Engineer: A phenylalanine near the target's N terminus sits among side chains from the nanobody's framework and all its CDRs. The target is a DUF397 domain-containing protein from Streptomyces.

Target sequence: MKLFDVPSLWHVRLTGGGLVHVWADGYSIDGGCYVFDVLATASLEYQAGVAVTAKTPTDPERVCVAVARIPASAVEELHTAGIGPERSCDCSDD

Starting nanobody: QVQLVESGGGSVQAGGSLRLSCAASGSTSSISAVGWFRQAPGKEREGVAALIVATGTTYYADSVKGRFTVSLDNAKNTVYLQMNSLKPEDTALYYCAAKVPVPVSETQVRPSVYWGQGTQVTVSA

Predicted complex (target, then binder):
């Protein structure tokens, strides 16, 4: 059982004042973009229909999958939702 | 940079209850998920319960559903595992874990898992 396969929630503030919610494990900065991805278990058949960004060397069904690509010039700020008194933000305008 | 300290383990008779606590400190605002894992002698470590911080959604191993409850006290940065109707097969070393996205380079943020030291739970027949 893989209890920690659920990704983090990212709040991405856009330079025009918008907010995007992205569920992802993390990101890479590539080609001037934030490329958000998840580590997922996916059959080889399912992998053909998604953007695989990396493969694990020992398990061909554990791959990184891109879930969002956002130009860095469009991003003013980003952070994750966390725990504790300092987790609140003014990103409640969903 | 997250520290986790478990407490509340001990010995109990079958049918009894225990509550485990896991106090988180350090960079806790970035914790995205918390959970409890356990390892009995001669067995592989297994997931017991998890909580997704952003949504409050919980997950449980089939062997503990209906008996164990994971919860979060956000004001205290503390995760609880309430264990009811305990069985001898629940005997194990219980670990708290926290999943955190961390910078690994100037251009990458990747998930990491921080672990506590573990607390022993022993259930007598």
């Amino acid at each position: 059982m893989k209890l920690f396969d659920v990704p983090s929630l990212w709040h991405v503030r856009l330079t025009g004042g918008g907010l995007v919610h992205v569920w992802a494990d993390g990101y890479s900065i590539d080609g001037g973009c934030y490329v958000f991805d998840v580590l997922a278990t996916a059959s080889l058949e399912y992998q053909a229909g998604v953007a695989v960004t990396a493969k694990t060397p020992t398990d061909p069904e554990r791959v990184c999958v891109a879930v969002a690509r956002i130009p860095a010039s469009a991003v003013e700020e980003l952070h994750t939702a966390g725990i504790g008194p300092e987790r609140s933000c003014d990103c409640s305008d969903d | 940079q997250v520290q986790l300290v478990e407490s509340g383990g001990g010995s109990v008779q079958a049918g009894g209850s225990l509550r485990l606590s896991c106090a988180a400190s350090g960079s806790t605002s970035s914790i995205s998920a918390v959970g409890w894992f356990r390892q009995a002698p001669g067995k592989e470590r297994e997931g017991v319960a998890a909580l997704i911080v952003a949504t409050g959604t919980t997950y449980y191993a089939d062997s503990v559903k209906g008996r164990f409850t994971v919860s979060l006290d956000n004001a205290k940065n503390t995760v609880y595992l309430q264990m009811n109707s305990l069985k001898p097969e629940d005997t194990a070393l219980y670990y708290c874990a926290a999943k955190v996205p961390v910078p690994v380079s100037e251009t990458q943020v990747r998930p990491s898992v921080y672990w506590g030291q573990g607390t022993q739970v022993t259930v007598s027949a």

What else does the starting design touch?

Analyst: Besides that residue, Phe4, it meets the target's strands around Ser8, Trp10 and Trp23 to Ile29, and the loop holding Ile83. Numbering runs sequentially along each chain, not by an antibody scheme. Every structure and outcome here is computed rather than measured.

Engineer: What happens with Ser29Asn, Ala50Ser, Lys99Arg and Val109Lys in the nanobody?

Analyst: That candidate is expected to be a much weaker binder, and no reliable complex emerges. In the starting design, Ser29 hydrogen-bonds through its backbone to the target's Gly82, Ala50 and Lys99 lie against Phe4, and Val109 meets Trp10 and Tyr27. Polar or charged groups may suit those aromatic surfaces badly, but no single swap can be blamed.

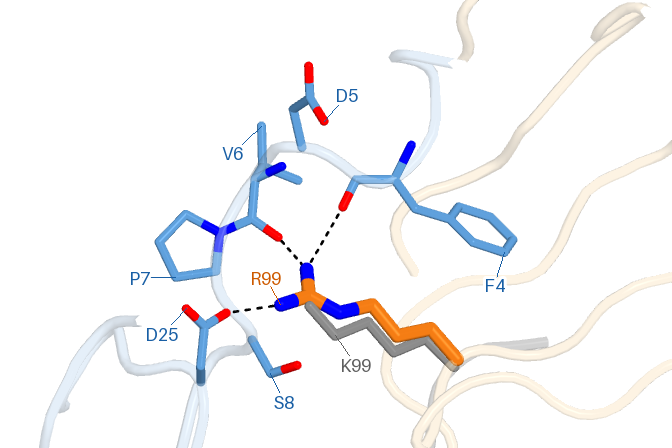
Lys99Arg near the target's Phe4, Val6 and Asp25, with the old side chain gray, the new one orange and target residues blue. The close-ups each come from a single predicted structure, whose polar contacts are dashed; the description keeps to bonds found in a majority of the models.

Engineer: And Gln108Leu, in CDR3?

Analyst: Predicted binding is about the same. Leucine stays against the target's Ser28 but cannot make glutamine's hydrogen bond to it, so that bond seems dispensable. The starting design stays.

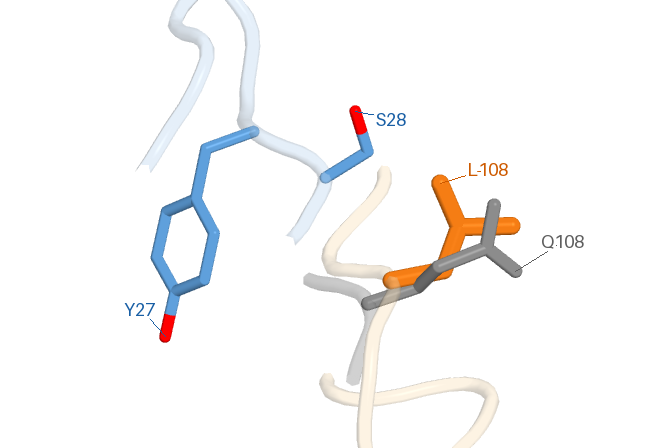
Gln108Leu beside the target's Tyr27 and Ser28.

Engineer: How about Ser32Glu, Val34Met, Ala54Arg and Thr107Asn?

Analyst: They give a poorer predicted binder. Glu32 reaches the target's Thr80 as well as Ser8, Arg54 adds Ala81 to Leu9, Met34 only grazes the target, and Asn107 still holds Ile29. However, the binder's Thr55 leaves Trp23 and its Gln108 leaves Ser28, so the longer side chains may displace their neighbors.

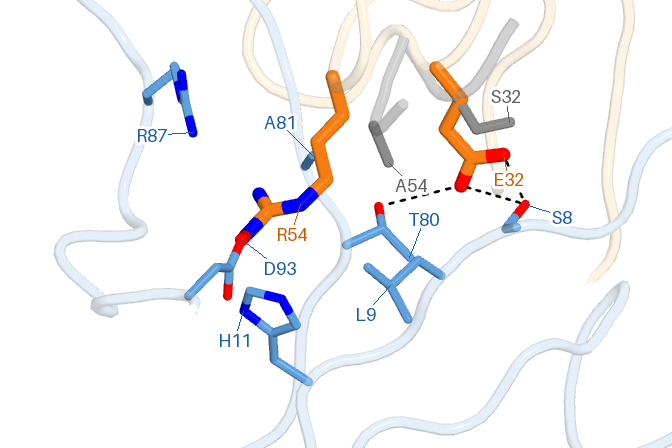
Ala54Arg and Ser32Glu with the target's Ser8, Leu9, Thr80 and Ala81.

Engineer: What about Thr28Pro, Ser29Val and Ser30Lys in CDR1, with Pro101Gln in CDR3?

Analyst: The set is computed to be unfavorable. Gln101 gains a hydrogen bond to the target's Ser8, and Lys30 makes only glancing contact. Binder positions 28 and 29 lose their backbone hydrogen bonds to Ile83 and Gly82, with Pro28 resting on Pro85 instead. Proline has no amide hydrogen and restricts the backbone, which could contribute.

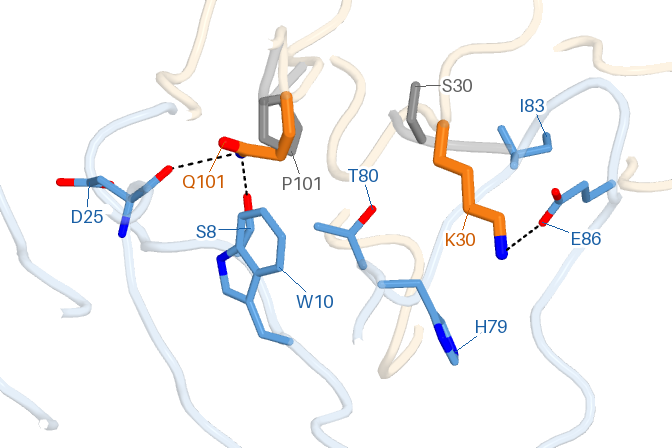
Pro101Gln and Ser30Lys with the target's Ser8, Trp10, His79 and Thr80.

Engineer: What does Ile31Phe do in CDR1?

Analyst: It is expected to make a stronger binder, and this becomes the best design so far. Isoleucine lay against the target's Ile83, whereas phenylalanine has no persistent target contact. In CDR2, Ala54 gains a backbone hydrogen bond to Ile83 while Val53 loses touch with it. Any benefit is probably indirect, perhaps through how the loops settle.

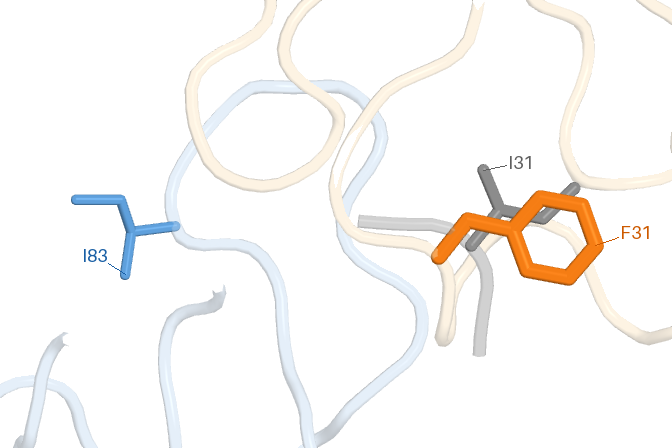
Ile31Phe near the target's Ile83.

Engineer: With Phe31 in place, how does Ala54Ser fare?

Analyst: It is a poorer predicted binder, so alanine stays. Serine keeps the contacts with the target's Leu9 and Trp23, but the backbone hydrogen bond to Ile83 goes. In this setting the added hydroxyl finds no partner on the target, which may explain the cost.

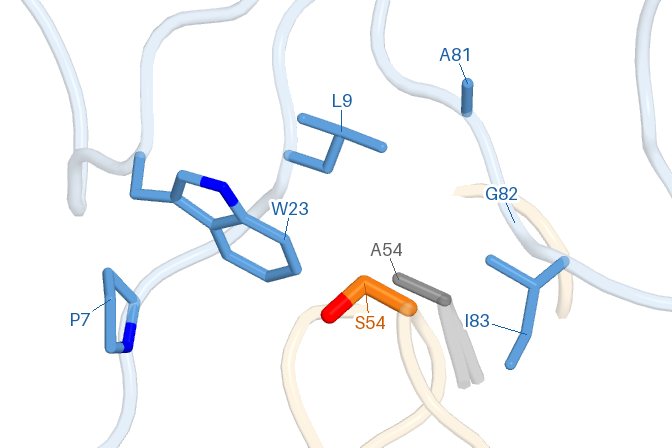
Ala54Ser among the target's Leu9, Trp23 and Ile83.

Engineer: And Ser32Asp, in CDR1?

Analyst: That swap is computed to be strongly unfavorable. Aspartate hydrogen-bonds to the target's Ser8 just as serine does, but the binder's Ser30 loses its backbone bond to Thr80, and its Ala54 lets go of Trp23 and Ile83. In these surroundings, the carboxylate seems to unsettle its neighbors without gaining a new partner.

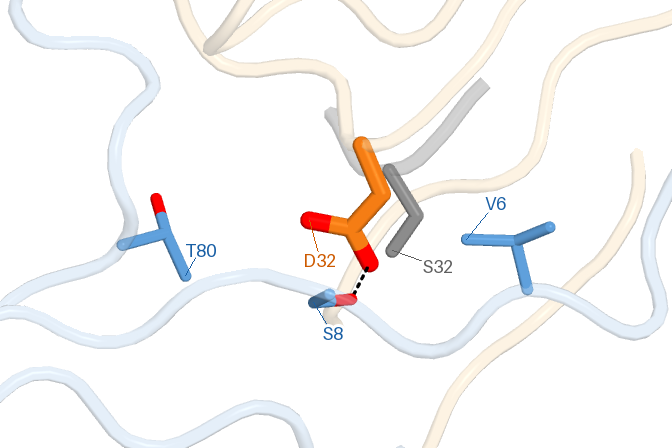
Ser32Asp with the target's Val6, Ser8 and Thr80.

Engineer: What of Pro101Asp, in CDR3?

Analyst: The prediction hardly moves, and the swap is not kept. Aspartate retains proline's contact with the target's Trp10, reaches Thr80 and hydrogen-bonds to Ser8. Elsewhere the binder's framework gains contact with Ile83, but its Ser30 and Ala54 lose backbone bonds, so gains and losses may cancel.

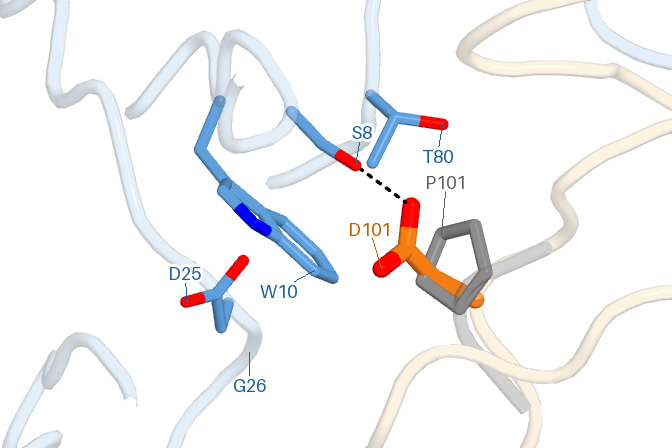
Pro101Asp with the target's Ser8, Trp10 and Thr80.

Engineer: Does Ser30Arg change anything?

Analyst: It is neither a better nor a poorer predicted binder. Arginine keeps this CDR1 position's backbone bond to the target's Thr80, adds another hydrogen bond there and leans on His79. Ordering a long, flexible side chain may cost what those contacts earn. Serine stays.

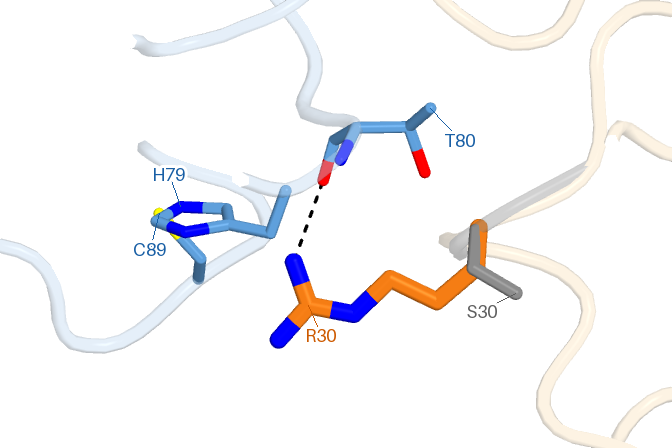
Ser30Arg beside the target's His79 and Thr80.

Engineer: How do Lys99Arg, Val102Glu, Thr107Tyr and Gln108Glu do together in CDR3?

Analyst: This candidate is expected to be a weaker binder. Arg99 reproduces lysine's bonds to the target's Phe4, Val6 and Asp25, Tyr107 still holds Ile29, and position 102 remains away from the target. Glu108 largely withdraws from Ser28. Added negative charge might be unwelcome near the target's aspartates, but the contacts do not settle the cause.

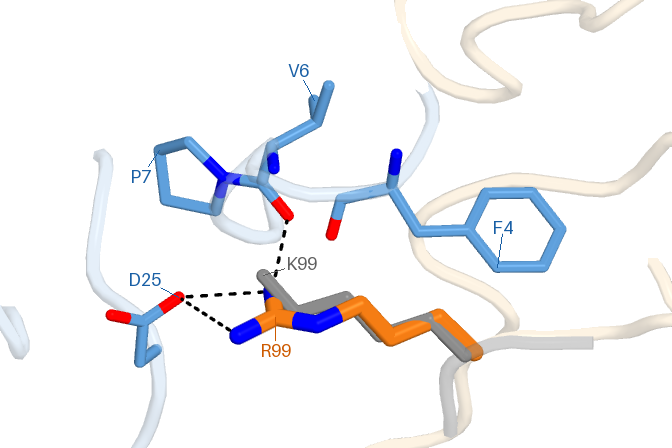
Lys99Arg with the target's Phe4, Val6, Pro7 and Asp25.

Engineer: What about Gln108Leu, now alongside Phe31?

Analyst: Again it is computed to be neutral. Leucine preserves the contact with the target's Ser28 without the hydrogen bond, suggesting that touching this residue is enough. Glutamine stays.

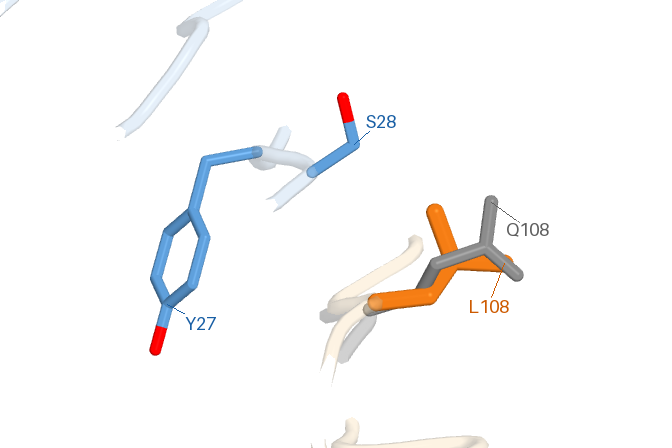
Gln108Leu next to the target's Tyr27 and Ser28.

Engineer: And Ser32His?

Analyst: It is a far poorer predicted binder, with no trustworthy placement on the target. Serine fits against the target's Ser8 and hydrogen-bonds to it. A bulky imidazole ring plausibly does not fit there, though that is only an inference.

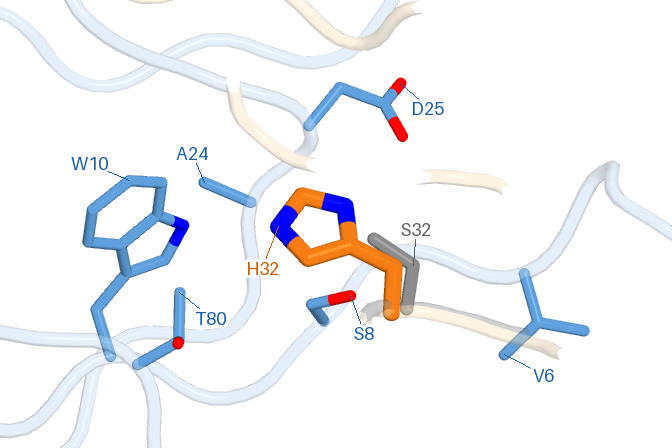
Ser32His near the target's Ser8, Trp10 and Thr80.

Engineer: What comes of Glu106Asp, in CDR3?

Analyst: Expected binding is essentially unchanged, and glutamate stays. Either acid only brushes the target's Ile29, so shortening the side chain presumably matters little.

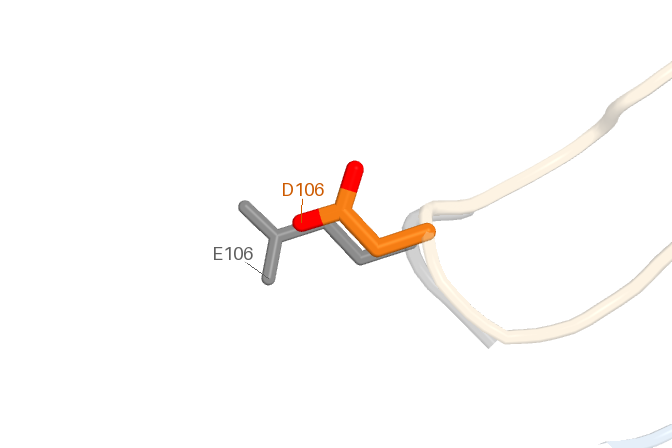
Glu106Asp, with no target residue close enough to be drawn.

Engineer: How does Tyr59Pro fare in CDR2?

Analyst: It is computed to be favorable and becomes the best design so far. Tyrosine only skimmed the target's Leu3, while proline sits firmly against it, and the binder's Val113 gains contact with Met1. The compact nonpolar ring may let the target's hydrophobic N terminus settle closer, outweighing some loosening of CDR1 at Thr80 and Ser8.

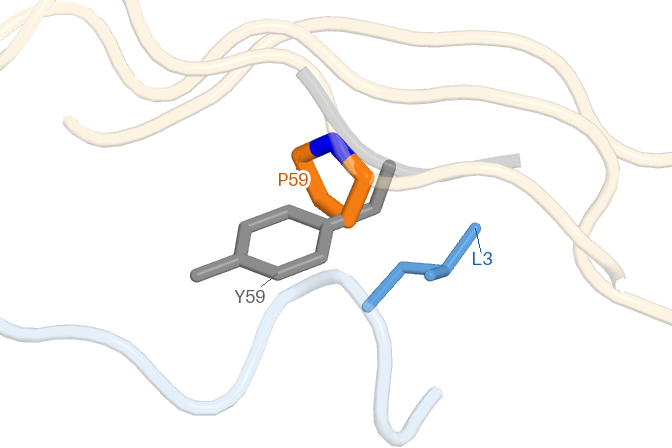
Tyr59Pro beside the target's Leu3.

Engineer: What happens when Ser32Asp, Ala54Ser, Pro101Asp and Gln108Leu go onto that design?

Analyst: The result is a better predicted binder, and it takes over as the best design so far. Asp32 now hydrogen-bonds to the target's Thr80 as well as Ser8. Ser54 gives up alanine's bond to Ile83 but bonds to Pro7's backbone and to Trp23. Asp101 bonds to Ser8, and Leu108 rests on Ser28. The binder's Phe31 gains a backbone bond to Ile83, while its Lys99 loses the salt bridge to Asp25.

Singly, before Pro59 was present, these swaps were neutral or unfavorable. The polar groups now seem to find partners together, but neither one swap nor the Pro59 background can be given the credit.

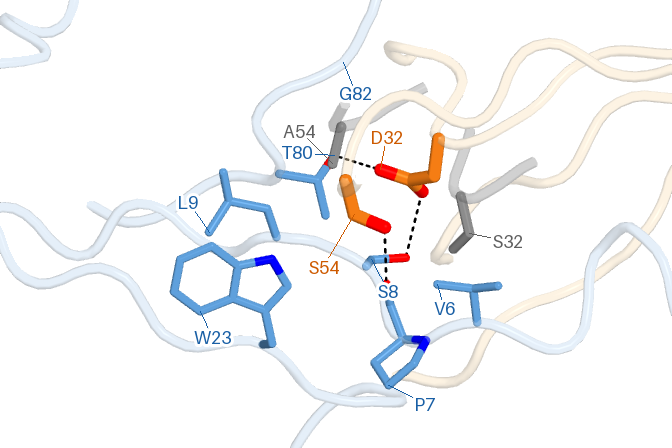
Ala54Ser and Ser32Asp with the target's Pro7, Ser8, Trp23 and Thr80.

Engineer: What about Pro59Tyr, Lys99Arg, Leu108Arg and Val113Thr?

Analyst: A much weaker binder is expected. Tyr59 again only skims the target's Leu3. Arg99 forms the Asp25 salt bridge but drops the hydrogen bond to Phe4's backbone, while Arg108 and Thr113 keep their partners, Ser28 and Phe4. The binder's Ser54 also loses its bonds to Pro7 and Trp23. Undoing Pro59 probably contributes, though it is not isolated here.

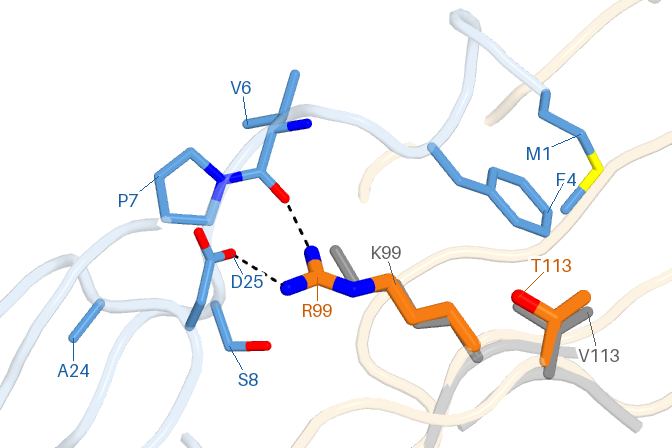
Lys99Arg and Val113Thr with the target's Met1, Phe4, Val6 and Asp25.

Engineer: And Thr28Trp, Phe31Tyr, Ile52Tyr and Asp101Glu?

Analyst: Together they are computed to be unfavorable. Trp28 and Tyr31 press against the target's Ile83, Tyr52 bonds to Phe4's backbone, and Glu101 reaches Gly26's backbone. Yet the binder's Ala50 comes off Phe4, and its Ser54 loses its hold on Ser8 and its bond to Trp23. The larger side chains may gain contacts at the expense of the existing fit.

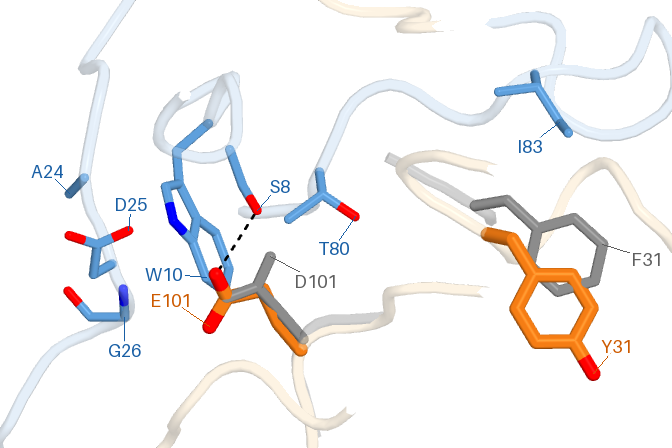
Asp101Glu and Phe31Tyr with the target's Ser8, Trp10, Gly26 and Ile83.

Engineer: Which design comes out best overall?

Analyst: The one carrying Ile31Phe, Ser32Asp, Ala54Ser, Tyr59Pro, Pro101Asp and Gln108Leu. It is expected to be a much stronger binder than the start, and its interface is modelled with confidence.

Final sequence: QVQLVESGGGSVQAGGSLRLSCAASGSTSSFDAVGWFRQAPGKEREGVAALIVSTGTTPYADSVKGRFTVSLDNAKNTVYLQMNSLKPEDTALYYCAAKVDVPVSETLVRPSVYWGQGTQVTVSA

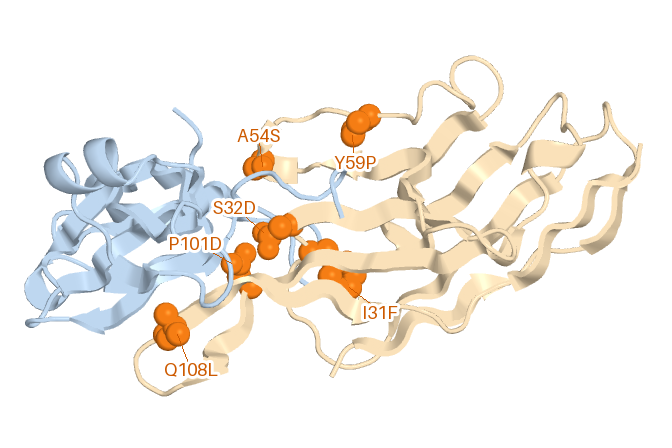
The final complex, with the target pale blue, the binder pale orange and the side chains that differ from the start as orange spheres.

Engineer: So what does this target want from a binder?

Analyst: The predictions favor a largely nonpolar cradle for the target's Leu3 and Phe4, built from the binder's Ala33, Phe37, Ala50, Ile52, Pro59, Ala97 and Val113, with Lys99 bonding to the adjacent target backbone. In CDR3, Thr107 and Val109 pair backbone to backbone with the target's Ile29 and Tyr27, Val109 also covers Trp10, and Arg110 forms a salt bridge with Asp37. Binder position 108 accepts glutamine or leucine. At the target's Ile83 loop, they favor the binder's Phe31, with Val53 and Leu72 supplying nonpolar contact.

Around the target's Ser8 and Thr80, they favor short hydrogen-bonding side chains as a set: Asp32, Ser54 and Asp101, in a design that has Pro59. They argue against histidine at binder position 32, and against Asp32 or Ser54 introduced alone. Arg99 and Lys109 appear only in unfavorable combinations, so they deserve caution without being individually at fault. Extra bulk that adds contacts while dislodging neighbors is also best avoided.